Tuning a nanobody against nitrogen regulatory protein P-II

The starting design is a 122-residue nanobody that lies against a largely helical face of nitrogen regulatory protein P-II from Alphaproteobacteria, using all three CDR loops and part of its framework. Every structure and binding outcome here comes from computation, not experiment.

Target sequence: MTTTTHRRRIEVLADEPLIPVIIRLAAEAGIIHYTLLPTLGGAGAHGRWRDDQLSGATAKVMFLAVTGPEHADAFIDRLAPLLESHHLMLMSSDVEVVRSRKFD

Starting design: QVQLQESGGGLVQPGGSLRLSCAASGFTISKYYLYWVRQAPGEGREWVSVIDPDGTKKYYADSVKGRFTIARDNVKNTLYLLMDSLKSDDTAVYYCAALNVAATSKDERFHWGQGTQVTVSS

Numbering is sequential along each chain, not an antibody scheme, and residues are the binder's unless marked as the target's. Framework residue Trp47 rests on target Pro17, Leu18 and His86 and hydrogen bonds to target Asp15 and Ser85. Tyr33 in CDR1 meets target Val21 and Arg24, while CDR3 covers target Leu25, Arg78, Pro81 and Leu82.

The first variant puts lysine in place of Thr104, a CDR3 residue with no lasting target contact. Modeling suggests that the binder retains its affinity. The lysine finds no partner either, which probably explains the indifference, and it is not kept.

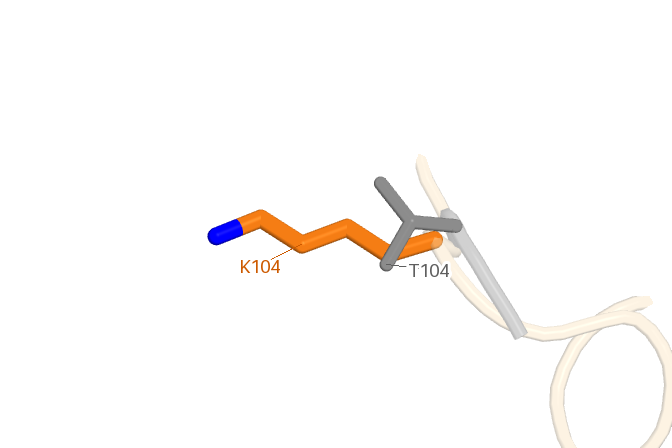
Lysine in place of Thr104, with the old side chain gray and the new one orange; target residues, blue in other close-ups, are too distant to appear. Dashes in these pictures mark polar contacts in a single prediction; the text goes by what most predictions agree on, which may be fewer bonds.

Next comes tyrosine in place of Val50 in CDR2, which grazes target Leu18, Val21 and His86. The change is predicted to weaken binding and is dropped. No reliable pose emerges, so contacts cannot explain the loss, though the large ring may fit poorly among its present neighbors.

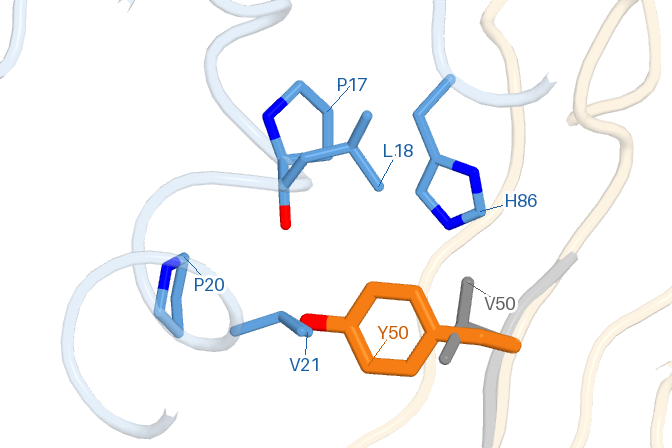
Tyrosine in place of Val50, overlaid on the earlier pose near target Pro17, Leu18, Val21 and His86.

Another variant combines leucine in place of Tyr35 in CDR1 with three CDR3 changes: tyrosine in place of Leu99, isoleucine in place of Val101 and lysine in place of Arg109. Tyr35 leans on target His86, Leu99 on target Leu25 and Leu82, and Val101 on target Leu25 and Glu28, while Arg109 forms a salt bridge with target Asp77. If these are introduced, binding is expected to weaken, so the starting design stays. The pose is uncertain, and no single change can be blamed.

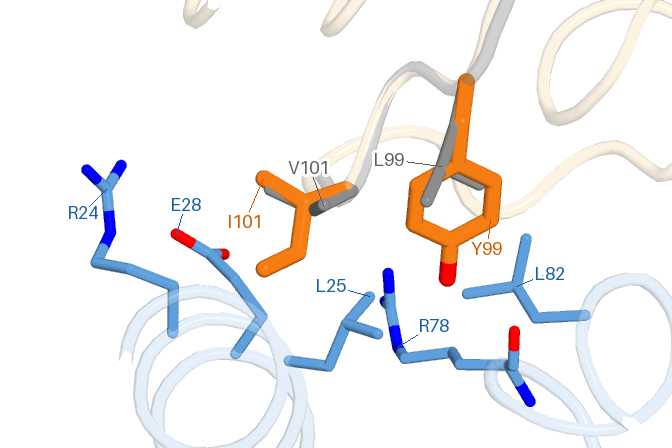
Isoleucine in place of Val101 and tyrosine in place of Leu99, overlaid on the earlier pose near target Leu25, Glu28, Arg78 and Leu82.

Serine in place of Tyr35 and lysine in place of Arg109 alter those same contacts with target His86 and Asp77. Once they are introduced, the modeled interaction stays about the same, and neither is kept. Ser35 hydrogen bonds to target His86, while Lys109 only brushes target Asp77 and Lys106 also loses its salt bridge there. Either those bridges matter little or the new bond offsets them.

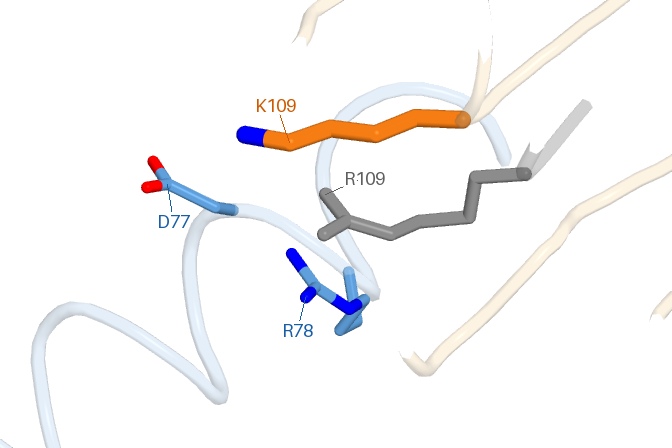
Lysine in place of Arg109, beside target Asp77 and Arg78.

Tyrosine in place of Ala102 enlarges a CDR3 residue that lightly touches target Glu28 and Arg78. Modeling suggests that the binder loses affinity, and alanine stays. The variant cannot be placed reliably, but there may be too little room for a ring.

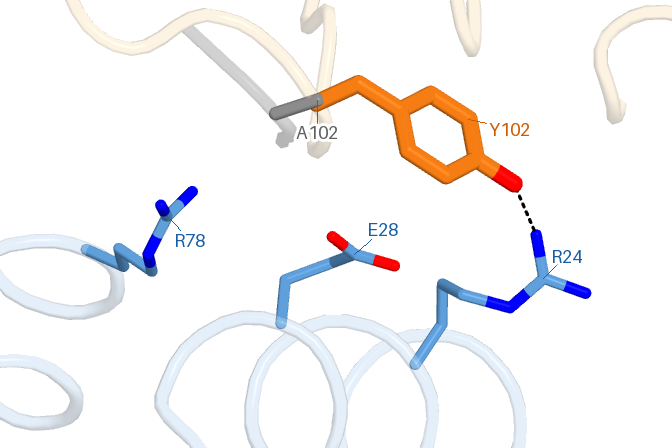
Tyrosine in place of Ala102, near target Arg24, Glu28 and Arg78.

Asparagine in place of Val101 changes a residue that nestles against target Leu25 and Glu28 and hydrogen bonds through its backbone to target Arg78. This weakens predicted binding and is discarded. No dependable pose results; a polar amide plausibly suits the target's leucine less well than valine does.

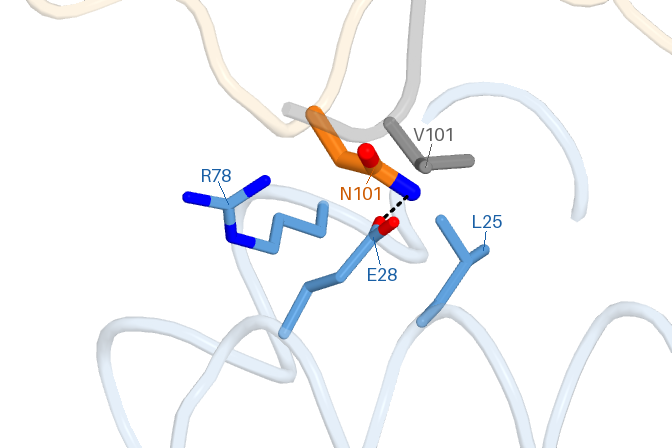
Asparagine in place of Val101, near target Leu25, Glu28 and Arg78.

Glutamine in place of Tyr35 removes the ring lying against target His86. If it is introduced, binding is expected to improve, making this the best design so far. Gln35 hydrogen bonds to that histidine. Serine did too, without a net gain in its paired variant, so glutamine's reach and slim shape may matter as well.

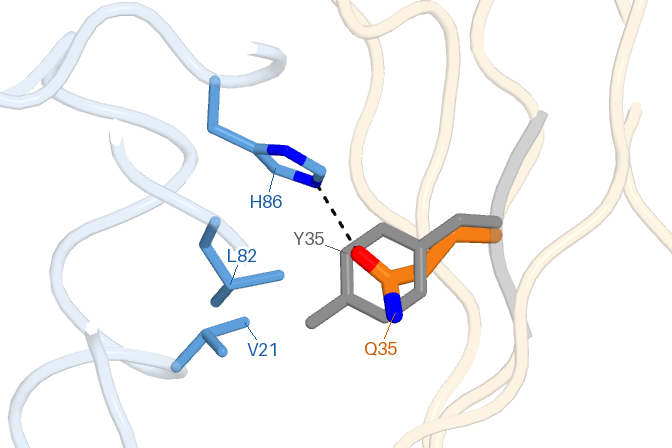
Glutamine in place of Tyr35, near target Val21, Leu82 and His86.

With Gln35 carried forward, glycine goes in place of Thr56, a CDR2 residue without a steady target partner. Once it is introduced, the computed interaction is essentially unaltered. Glycine also stays clear of the target, the likely reason, and is not adopted.

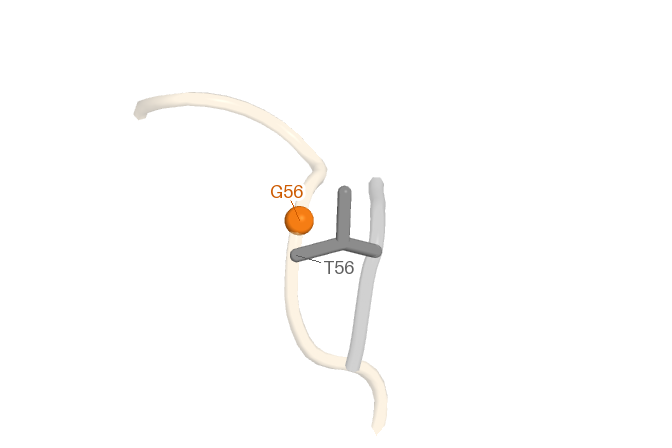
Glycine in place of Thr56, with no target residue close enough to draw.

Isoleucine in place of Tyr59 removes a CDR2 ring that now covers target Pro20 and Val21. Modeling suggests a large loss of affinity, so tyrosine stays. The pose is unresolved, but aromatic rings often stack well on proline, and a branched side chain may be a poor substitute.

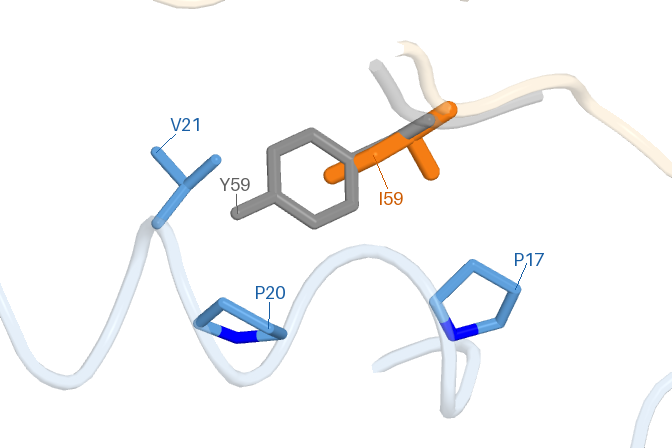
Isoleucine in place of Tyr59, near target Pro17, Pro20 and Val21.

The next variant pairs serine in place of Gln35, the partner of target His86, with asparagine in place of Leu99, which touches target Leu25 and Leu82. The pair greatly weakens predicted binding and is dropped. There is no trustworthy pose. Setting a polar group between two leucines is probably costly, though the two effects cannot be separated.

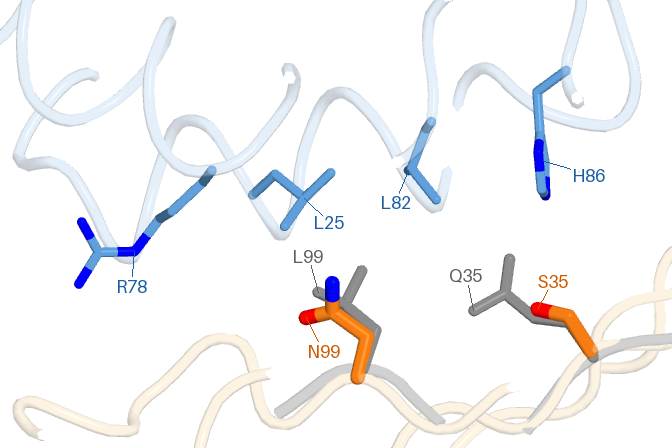
Asparagine in place of Leu99 and serine in place of Gln35, overlaid on the earlier pose near target Leu25, Leu82 and His86.

Four changes then arrive together: valine in place of Tyr59, valine in place of Ala102, tyrosine in place of Arg109 and glutamate in place of Phe110. Tyr59 covers target Pro20 and Val21, Ala102 skims target Glu28 and Arg78, Arg109 lies against that same arginine, and Phe110 in CDR3 rests on target Pro81. If all are introduced, binding is expected to fall sharply, and none is kept. No clear pose emerges; losing the ring at 59 is one suspect, and putting a charge on a nonpolar patch is another.

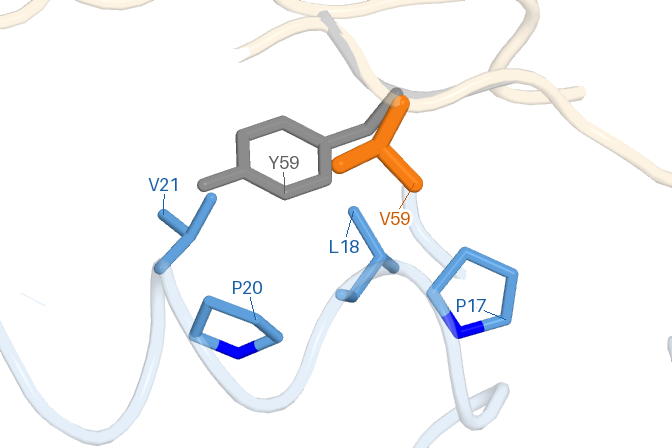
Valine in place of Tyr59, overlaid on the earlier pose near target Pro17, Pro20 and Val21.

Tryptophan in place of Tyr59 enlarges the ring over target Pro20 and Val21. Once it is introduced, the modeled interaction weakens, and tyrosine remains. Trp59 touches target Pro17 and Pro20, a shift that does not itself explain the loss. The penalty is milder than isoleucine's, suggesting a preference for a ring of tyrosine's size.

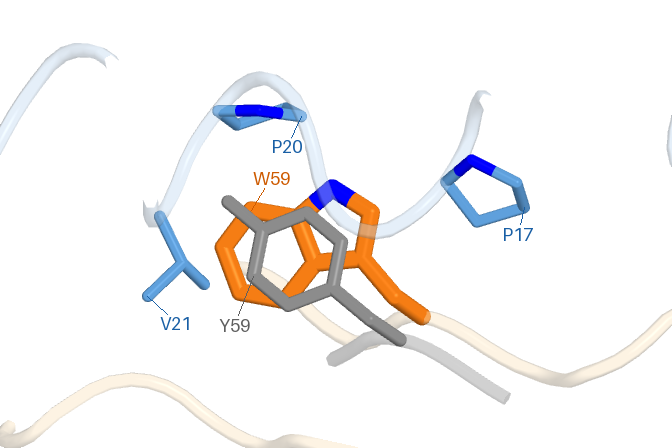
Tryptophan in place of Tyr59, near target Pro17, Pro20 and Val21.

Isoleucine in place of Phe110 changes the residue resting on target Pro81. Modeling suggests that affinity is retained, and the best design so far stands. Ile110 makes the same contact, so a nonpolar side chain seems sufficient here, aromatic or not.

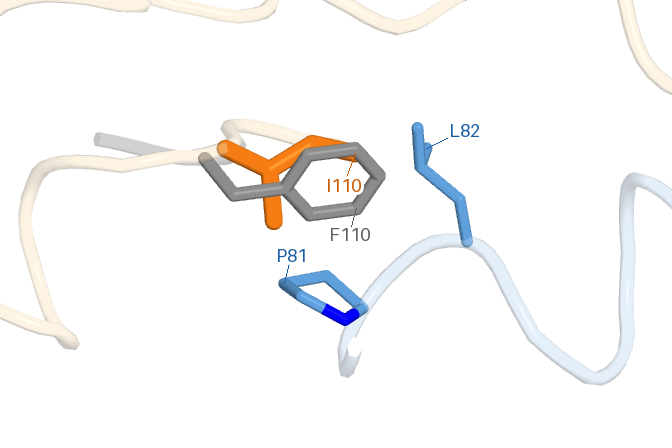
Isoleucine in place of Phe110, near target Pro81 and Leu82.

Another variant has tyrosine in place of Val50, serine in place of Ala102, glutamine in place of Arg109 and leucine in place of Phe110. Val50 only grazes target Leu18, Val21 and His86, and Ala102 target Glu28 and Arg78; Arg109 sits against the like-charged target Arg78, and Phe110 on target Pro81. The combination improves predicted binding and becomes the best design so far.

Tyr50 presses against target Leu18 and Val21 and hydrogen bonds to the target backbone at Pro17 and Val21. Ser102 hydrogen bonds to target Glu28, and Gln109 to the backbone of target Arg78. Leu110 makes only light contact, while Val37, Tyr59 and Leu99 lose their packing against target Ser85, Val21 and Leu25, respectively. New hydrogen bonds and less charge repulsion probably outweigh these losses, though no one change can be credited. Tyr50 was unfavorable alone in the starting design, so it may need the room left by Gln35, or its companions here.

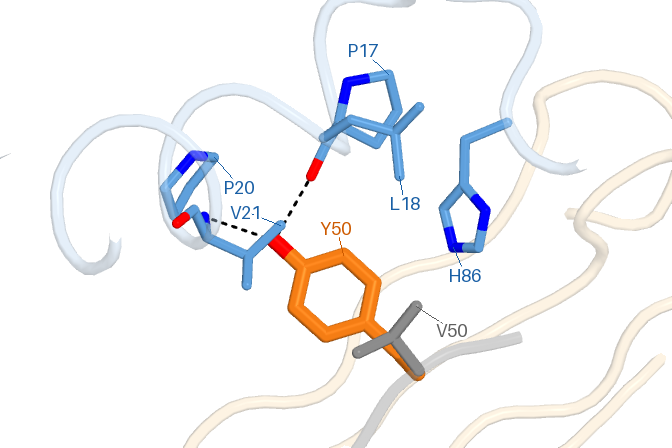
Tyrosine in place of Val50, near target Pro17, Leu18, Val21 and His86.

On that design, methionine goes in place of Leu34 in CDR1 and aspartate in place of Glu108 in CDR3, neither position steadily touching the target. If both are introduced, binding is expected to improve, and both are carried forward. The new residues make no lasting target contact either, but Tyr50 gains packing against target Pro17, and Gln109 moves its hydrogen bond to the backbone of target Asp77. The benefit appears indirect, perhaps through loop positioning.

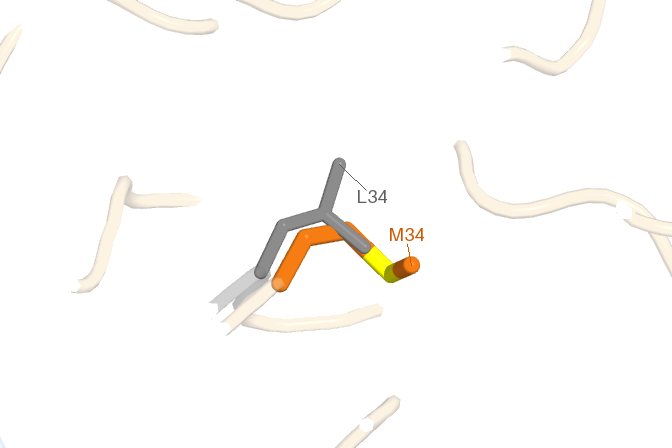
Methionine in place of Leu34, with no target residue close enough to draw.

Arginine in place of Ser102 changes the hydrogen bond partner of target Glu28. Once it is introduced, the computed interaction weakens greatly, so serine stays. Despite the opposite charges, Arg102 holds no steady target contact, and Tyr50 loses its packing against target Pro17. As with tyrosine at 102, bulk is the likely problem.

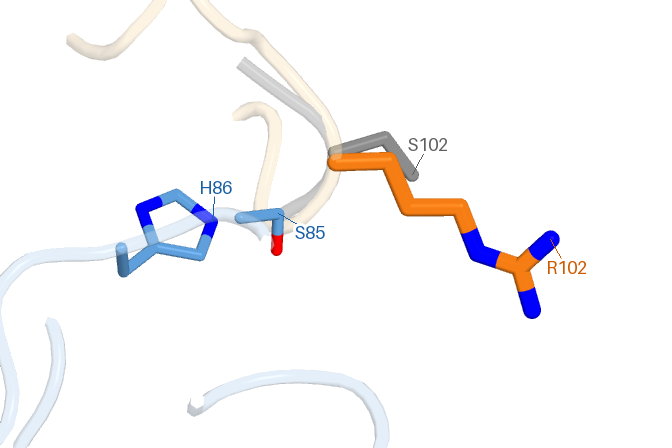
Arginine in place of Ser102, with the earlier binder overlaid on the new pose, near target Ser85 and His86.

Tyrosine in place of Gln35 and valine in place of Tyr50 restore two starting residues, replacing the partners of target His86 and of target Pro17, Leu18 and Val21. Modeling suggests a large loss of affinity, and neither is kept. Tyr35 both touches and hydrogen bonds to target His86, but Val50 scarcely reaches target Leu18, and Glu46 loses contact with target His87. Gln35 and Tyr50 thus appear valuable together, probably in part through the backbone hydrogen bonds that valine's side chain cannot make.

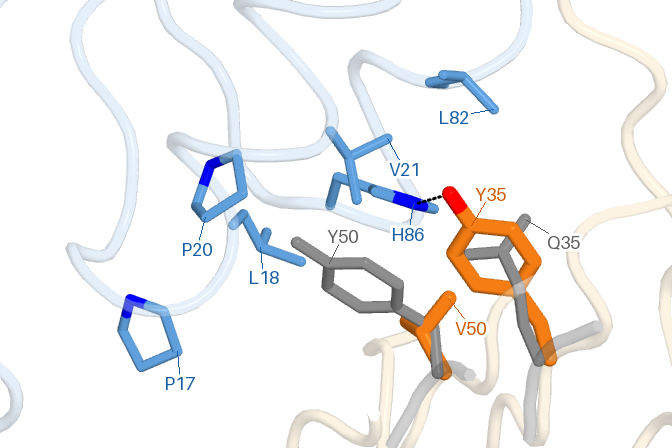
Valine in place of Tyr50 and tyrosine in place of Gln35, near target Pro17, Leu18, Val21 and His86.

The best design overall carries Met34, Gln35, Tyr50, Ser102, Asp108, Gln109 and Leu110. Its interface is modeled with confidence, and it is predicted to bind far better than the starting design.

Final design: QVQLQESGGGLVQPGGSLRLSCAASGFTISKYYMQWVRQAPGEGREWVSYIDPDGTKKYYADSVKGRFTIARDNVKNTLYLLMDSLKSDDTAVYYCAALNVSATSKDDQLHWGQGTQVTVSS

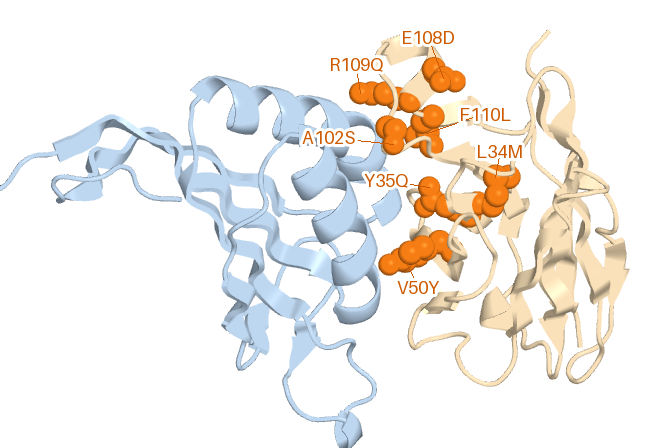
The final complex, with the target pale blue, the binder pale orange and the changed side chains as orange spheres.

The predictions favor a binder that covers the target's nonpolar patch from Pro17 to Val21 with aromatic rings: Tyr33, Trp47, Tyr59 and, alongside Gln35, Tyr50. They favor neutral hydrogen bonding side chains nearby, with glutamine at 35 for target His86, serine at 102 for target Glu28 and glutamine at 109 for the target backbone near Asp77, although the latter two were tested only in combination. Nonpolar residues appear to suit 99, 101 and 110, and Met34 with Asp108 seems to help from outside the interface. The predictions argue against bulk at 102, asparagine at 101, replacing Tyr59, and adding Tyr50 alone while Tyr35 remains.